The target is a DUF2285 domain-containing protein from Sphingobium sp. CAP-1: MIALDALAPHGYDVGDYDRRHLALYAAILDAADQGRPWREAAGDIMKLDVARDDAEACWQSHLDRARWIIGDGLGSAIAAFGVRPEGRHLTAD

The starting binder is a nanobody, numbered sequentially along its chain: QVQLQESGGGLVQPGGSLRLSCAASGRTFSNNPMSWFRQAPGKEREFVAVASAGSRYTFYADSVQGRFTVSRDDAKNTVYLQMNSLKPEDTAVYYCAIYDYSSSSSGYAYWGQGTQVTVSS

Computed backbone of the complex, before any changes:
């Protein structure tokens, strides 16, 4: 089982936590692009108890982290901004 | 019942290319992230690449970024790894794995047996 922290990391480098959760980040990004309500997506993808006070923060922090990672990908991701939404790349530490 | 079968490994010279395939059977996995890992002798298994449904999002280990491309054919329940500009340090057994949402705990639930890739002069 891959453990989730209550909040995703917010440092300027991709670390070990991020590298262990790249599949989760991919799924979160895909769900957000499809416009899924966060309660549905967080419950399905992250197995969060969405009734808890901290559930939305957990979801949002991981989504924010995933978005930051794809924006900080190699120059190919930046160069492809607006050109190739699929197949975006990330730099792992 | 679920089986993952990798293929496409082999011996190749530095600078060469290989294309790996991993066919899943027993269930459809079109909504699950599919990943490649590798393990060199004496080293821990390491992440290589992941593709979300329809290859909408892909992530790569830094060591393979720009050289490897992960893709999927969801109609065939299959994930691919195109490996270009191969280096001796890419020598490893390559495994496919599938991230499973269907259990009460998330994680890589299904693993293939692996295919050997050897990059040598």
């Amino acid at each position: 089982m891959i453990a989730l922290d209550a909040l995703a990391p917010h440092g300027y480098d991709v670390g070990d936590y991020d590298r262990r959760h790249l599949a989760l980040y991919a799924a979160i990004l895909d769900a957000a692009d499809q416009g899924r309500p966060w309660r549905e997506a967080a419950g399905d993808i992250m197995k969060l108890d969405v009734a808890r006070d901290d559930a939305e923060a957990c979801w949002q922090s991981h989504l924010d982290r995933a978005r930051w990672i794809i924006g900080d990908g190699l120059g190919s991701a930046i160069a492809a901004f607006g050109v190739r939404p699929e197949g975006r790349h990330l730099t792992a530490d | 019942q679920v089986q993952l079968q990798e293929s496409g490994g082999g011996l190749v010279q530095p600078g060469g290319s290989l294309r790996l395939s991993c066919a899943a059977s027993g269930r459809t996995f079109s909504n699950n992230p599919m990943s490649w890992f590798r393990q060199a002798p004496g080293k821990e298994r390491e992440f290589v690449a992941v593709a979300s449904a329809g290859s909408r999002y892909t992530f790569y280990a830094d060591s393979v970024q720009g050289r490897f491309t992960v893709s999927r054919d969801d109609a065939k329940n299959t994930v691919y790894l195109q490996m270009n500009s191969l280096k001796p340090e890419d020598t490893a057994v390559y495994y496919c794995a599938i991230y499973d949402y269907s259990s009460s705990s998330s994680g890589y639930a299904y693993w293939g047996q692996g295919t050997q890739v050897t990059v040598s002069s």

The site is mostly helical. Target Leu22, Ala23, Tyr25, Ala26, Leu29, Ile69 and Ile70 form a largely nonpolar surface, bordered by acidic Asp30 and Asp33 and covered chiefly by the binder's CDR2. CDR3 reaches toward the target's N-terminus, Ile45 and Lys47. All structures, and all judgments of whether binding rises, falls or holds, are computed rather than measured.

## Round 1

Tyr101→Ser comes out ahead in the prediction and becomes the reference. In CDR3, the tyrosine lay against target Ala27 and Ile45 and hydrogen-bonded through the backbone to Lys47. With serine the binder repositions, pairing backbones with target Ile2 and hydrogen-bonding to Ile45's backbone. The smaller residue probably lets the loop approach the N-terminus.

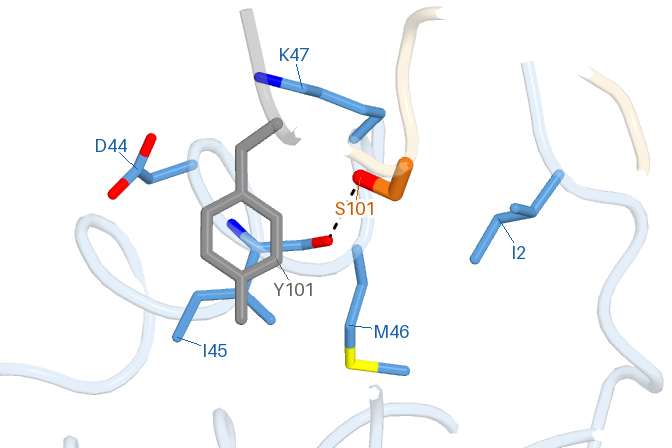
Tyr101→Ser near target Ile2, Ile45 and Lys47, with the old binder overlaid on the new pose (old side chain gray, new orange, target blue). The close-ups each come from a single predicted structure, whose polar contacts are dashed; some don't hold up in repeat predictions, and the text doesn't count them.

## Round 2

Ala53→Asp + Tyr99→Trp moves ahead in the prediction, and both edits are kept. CDR3's Trp99 retains the tyrosine's contacts with target Ile2, Ala23 and Leu24 and also reaches Ile45. The binder resettles, its Ser105 pairing backbones with target Ala3. These gains may outweigh placing CDR2's Asp53 beside the like charge of target Asp30.

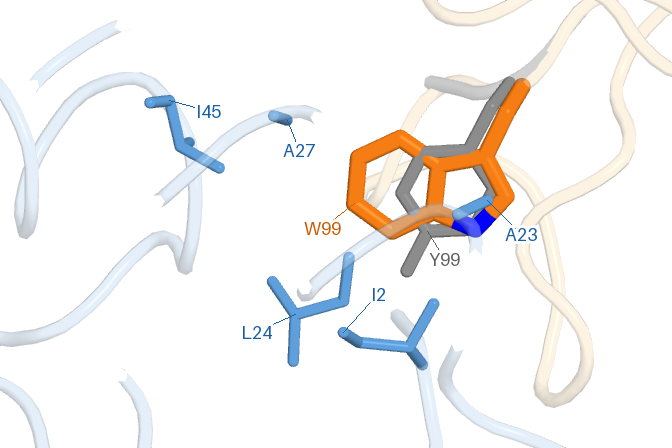
Tyr99→Trp among target Ile2, Ala23, Leu24 and Ile45.

## Round 3

Val50→Phe + Asp53→Leu falls far behind the reference in the prediction. Leu53 removes the like charge and forms a backbone hydrogen bond to target Asp30. But Phe50, in CDR2, trades target Ala23 for Ala26, and the displaced binder loses packing at Pro33 and Ser52. The ring may be too bulky here.

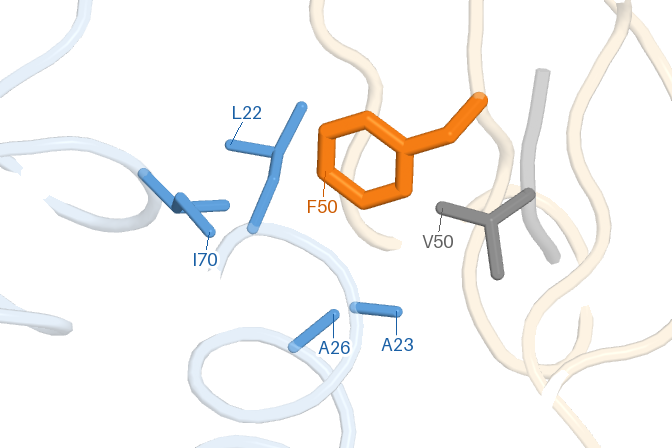
Val50→Phe beside target Leu22, Ala23 and Ala26.

## Round 4

With Phe59→Val + Ser102→Asn + Ser106→Asp, the design is predicted to trail badly. Val59 keeps target Leu22 and Ile70 but gives up Tyr25, Ala26, Leu29 and Ile69, the likeliest cost. In CDR3, the backbone bond to target Met1 passes from position 102 to Ser103, and position 106 still only grazes target Ile2.

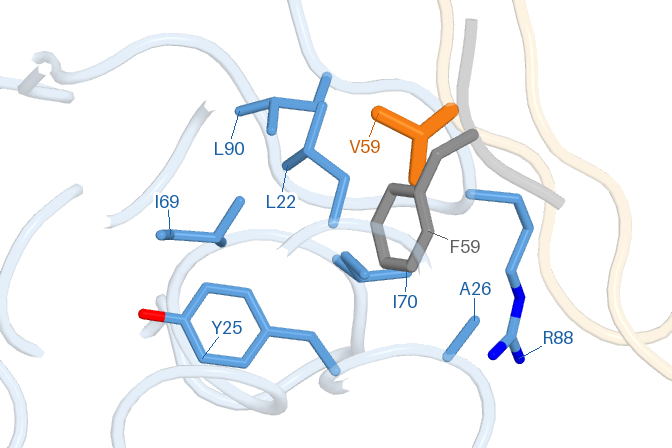
Phe59→Val facing target Leu22, Tyr25, Ile69 and Ile70.

## Round 5

Pro33→Trp + Val50→Phe lands far behind, with no reliable complex predicted. CDR1's Pro33 rested on target Ala23 and Ala27, and Val50 on Leu22 and Ala23. Such close-fitting positions probably lack room for aromatic rings.

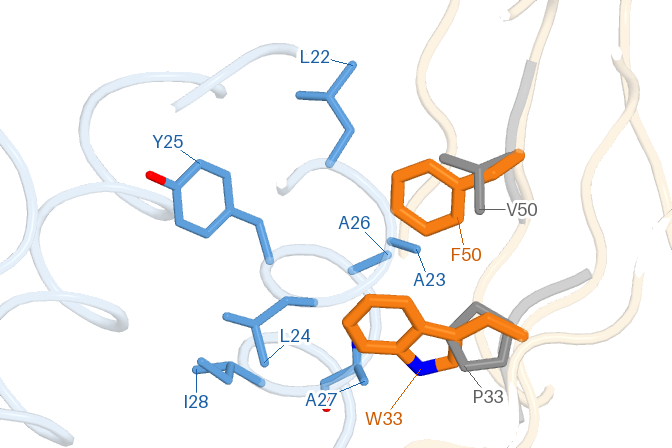
Pro33→Trp + Val50→Phe overlaid on the earlier pose, near target Leu22, Ala23 and Ala27.

## Round 6

Gly107→Tyr alone puts the design far behind in the prediction. The tyrosine rests against target Ile2, which glycine only brushed, but binder Ser52, Arg56 and Phe59 lose packing with target Asp30, Asp33 and Leu29, respectively. Glycine may allow a CDR3 shape that tyrosine cannot adopt.

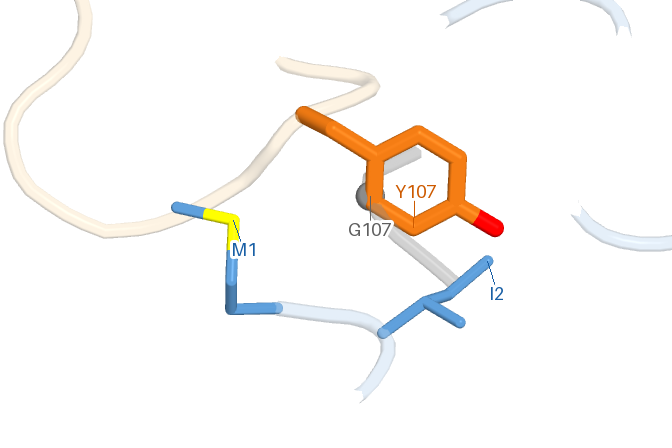
Gly107→Tyr beside target Met1 and Ile2.

## Round 7

For Ser52→Gly + Tyr57→Trp + Ser103→Leu, the prediction is far behind and gives no dependable pose. Ser52 met target Ala26 and Asp30, Tyr57 spanned target Ala26, Leu29, Asp30, Asp33 and Ile70, and Ser103 hardly reached the target. Reshaping CDR2's contact face is a plausible cause, though no edit is isolated.

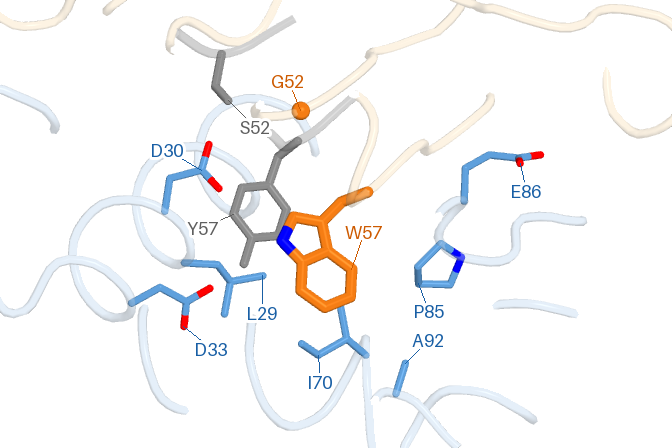
Tyr57→Trp + Ser52→Gly near target Leu29, Asp30, Asp33 and Ile70.

## Round 8

Ser103→Pro + Tyr108→Ala comes out far behind in the prediction. Both CDR3 positions have only glancing contacts before and after, yet the binder moves and its Ser101 loses target Ile2, despite new hydrogen bonds from CDR2 to target Asp30. Proline's rigidity or the missing ring may alter the loop.

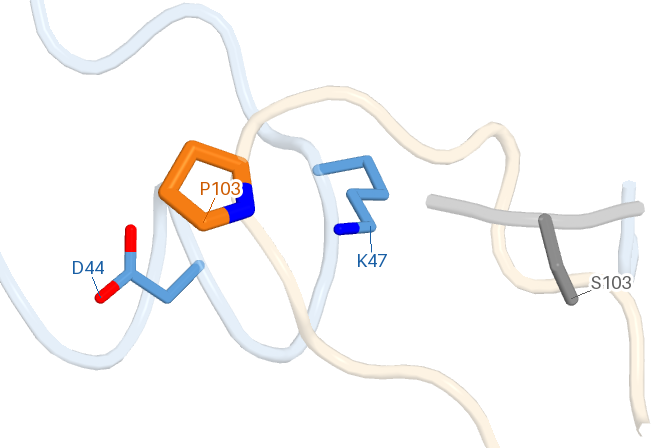
Ser103→Pro near target Asp44 and Lys47, with the old binder overlaid on the new pose.

## Round 9

Tyr57→Arg drops behind in the prediction. Arginine forms a salt bridge with target Asp33 but loses Ile70, while binder Pro33 and Arg56 also shed packing. The charge pair apparently cannot replace a flat ring on this partly nonpolar surface.

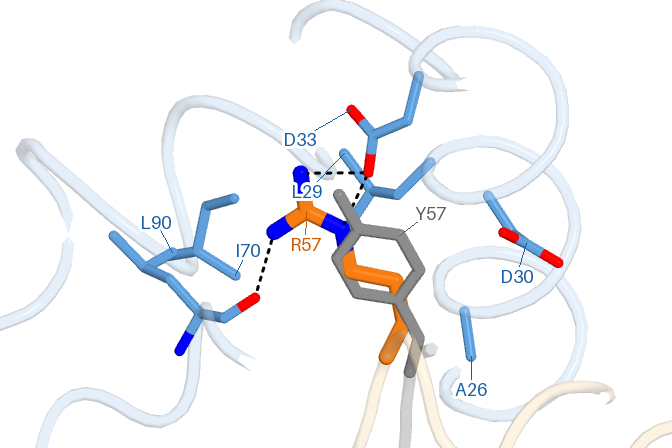
Tyr57→Arg among target Leu29, Asp30, Asp33 and Ile70.

## Round 10

Ser52→Tyr + Ser102→Arg + Ser105→Thr finishes far behind, its predicted placement uncertain. Ser52 sat against the target helix, while Ser102 and Ser105 paired backbones with target Met1 and Ala3. Tyrosine might crowd the helix, and arginine might repel nearby target Lys47.

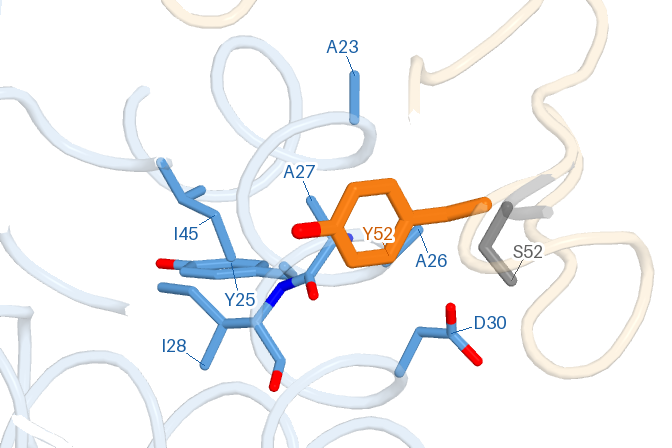
Ser52→Tyr overlaid on the earlier pose, near target Ala26, Ala27 and Asp30.

## Round 11

The prediction puts Tyr57→Arg + Ser101→Asp + Tyr108→Arg far behind, without a trustworthy pose. This is a greater loss than with Arg57 alone, implicating the CDR3 edits. Aspartate may disturb Ser101's bonds to the backbones of target Ile2 and Ile45, whereas Tyr108 had little contact to lose.

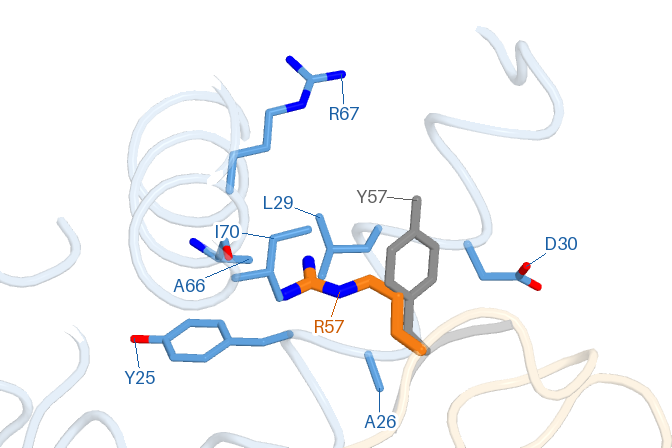
Tyr57→Arg overlaid on the earlier pose, near target Ala26, Leu29, Asp30 and Ile70.

## Round 12

Ser102→Gly + Ser105→Asn comes out about level in the prediction, so the reference stays. Their backbone bonds to target Met1 and Ala3 give way to light contacts, suggesting that these particular bonds are dispensable.

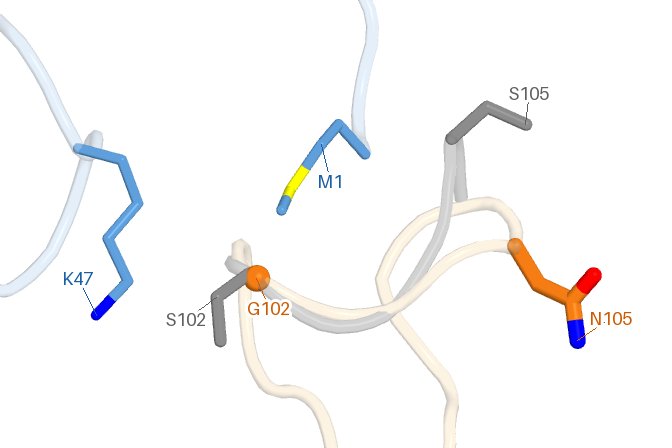
Ser105→Asn + Ser102→Gly near target Met1 and Lys47, with the old binder overlaid on the new pose.

## Round 13

Tyr57→Phe roughly ties in the prediction and is not carried forward. The ring covers the same target residues, Ile70 included, but the hydrogen bond to target Asp33 disappears. The ring therefore seems to matter more than the hydroxyl.

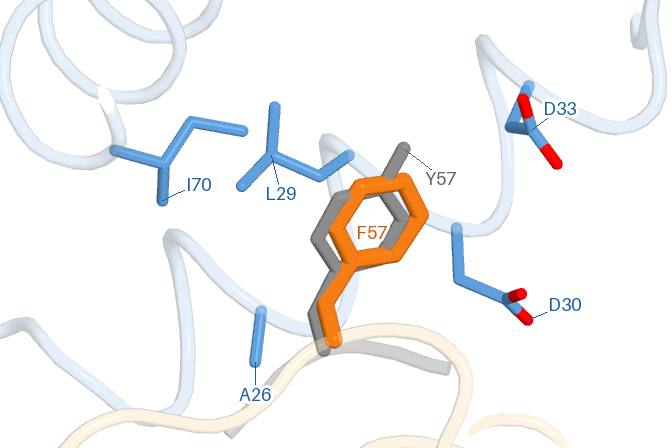
Tyr57→Phe against target Ala26, Leu29, Asp33 and Ile70.

## Round 14

Ser103→Ala + Ser105→Leu comes out behind in the prediction. Ala103 gains a backbone bond to target Met1, but Leu105 loses the one to Ala3 and only skims the N-terminus. As the binder moves, its Ser104 also loses backbone pairing with target Ile2. Since the Ala3 bond seemed dispensable in round 12, this wider rearrangement may be the cost.

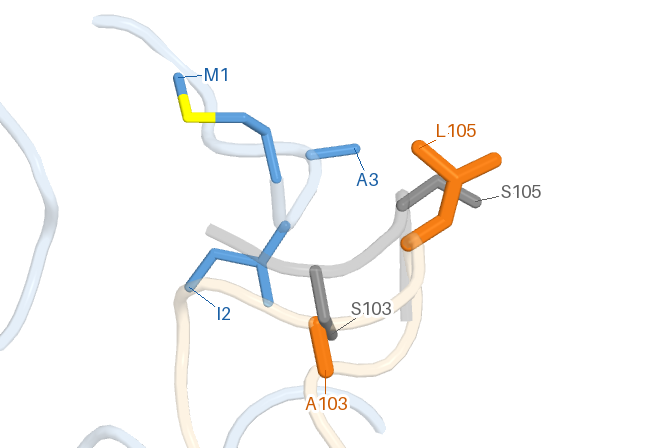
Ser105→Leu + Ser103→Ala beside target Met1, Ile2 and Ala3.

## Round 15

Tyr57→Arg + Ser101→Tyr falls far behind in the prediction, with no credible docking. Arg57 alone cost less, so restoring tyrosine adds to the loss, probably by disrupting Ser101's fit against target Ile2 and Ile45.

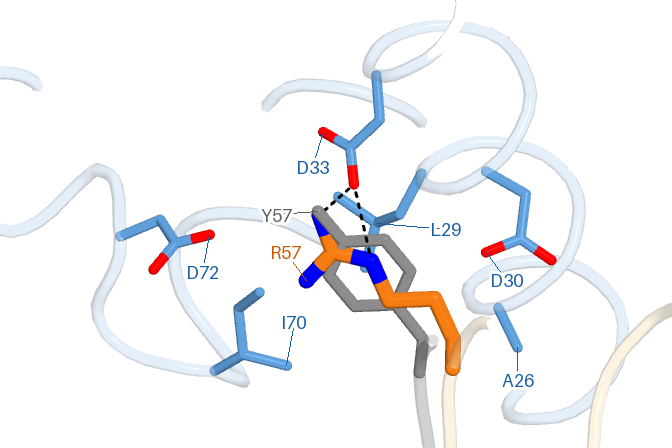
Tyr57→Arg near target Leu29, Asp30, Asp33 and Ile70.

## Round 16

Asp53→Ala + Gly54→Ser + Trp99→Phe pulls ahead in the prediction and becomes the reference. The like charge beside target Asp30 is gone, and binder Ser52, Ala53's backbone and Ser54 now hydrogen-bond to it, although Gly54 had no steady contact. Phe99 keeps target Ile2, Ala23 and Leu24 but releases Ile45. Better pairing with Asp30 is the likely gain, though the edits are not separated.

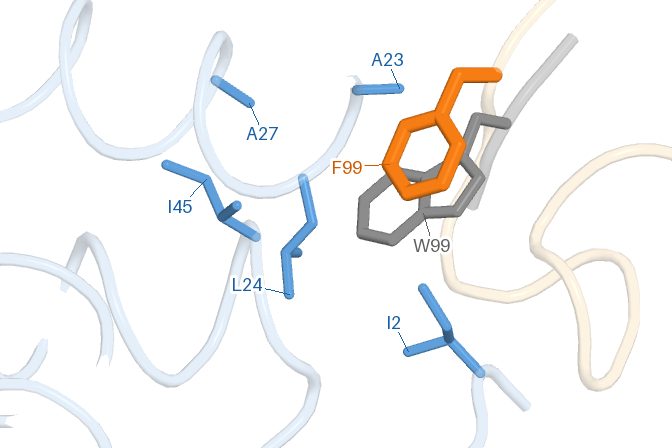
Trp99→Phe among target Ile2, Ala23, Leu24 and Ile45.

## Round 17

Ser35→Tyr comes out far behind in the prediction. This CDR1 residue goes from brushing target Ala23 to resting against it, while binder Phe59 loses target Tyr25. Crowding is possible, but these small contact changes do not explain so large a drop.

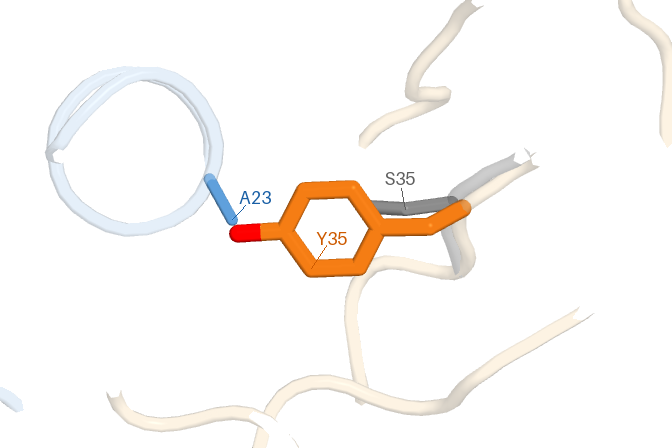
Ser35→Tyr beside target Ala23.

## What the predictions favor

The best design comes from round 16: QVQLQESGGGLVQPGGSLRLSCAASGRTFSNNPMSWFRQAPGKEREFVAVASASSRYTFYADSVQGRFTVSRDDAKNTVYLQMNSLKPEDTAVYYCAIFDSSSSSSGYAYWGQGTQVTVSS

It differs from the start by Gly54→Ser + Tyr99→Phe + Tyr101→Ser and is predicted to be far ahead, with a confidently modelled interface.

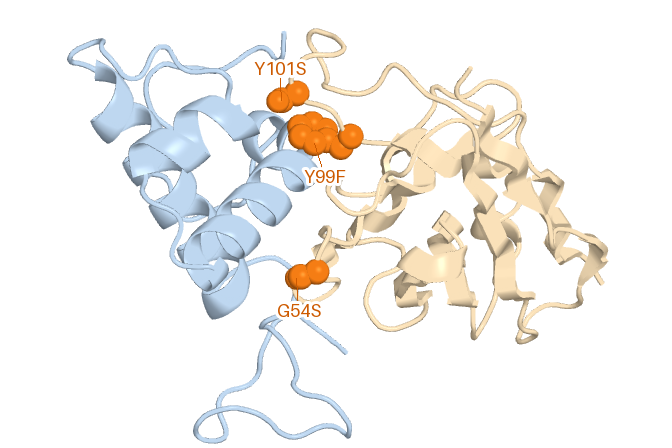
The final complex, with the target pale blue, the binder pale orange and the changed side chains as orange spheres.

On the target's nonpolar surface, the predictions favor aromatic rings at binder positions 57 (tyrosine or phenylalanine) and 59 (phenylalanine), with compact Pro33 and Val50 close to target Ala23. Another aromatic residue, at binder position 99, covers target Ile2, Ala23 and Leu24.

Target Asp30 appears best served by small, neutral hydrogen-bonding partners at binder positions 52 to 54. Binder Arg56 and Asp62 form modelled salt bridges with target Asp33 and Arg19, though neither is tested by an edit. In CDR3, the predictions favor serine at 101, in a loop that pairs backbones with the target's N-terminus.

They argue against tyrosine at binder positions 35, 101 and 107, and against arginine at 57. Large rings at 33, 50 or 52 and a smaller residue at 59 also look unfavorable, although those edits appear only in combination.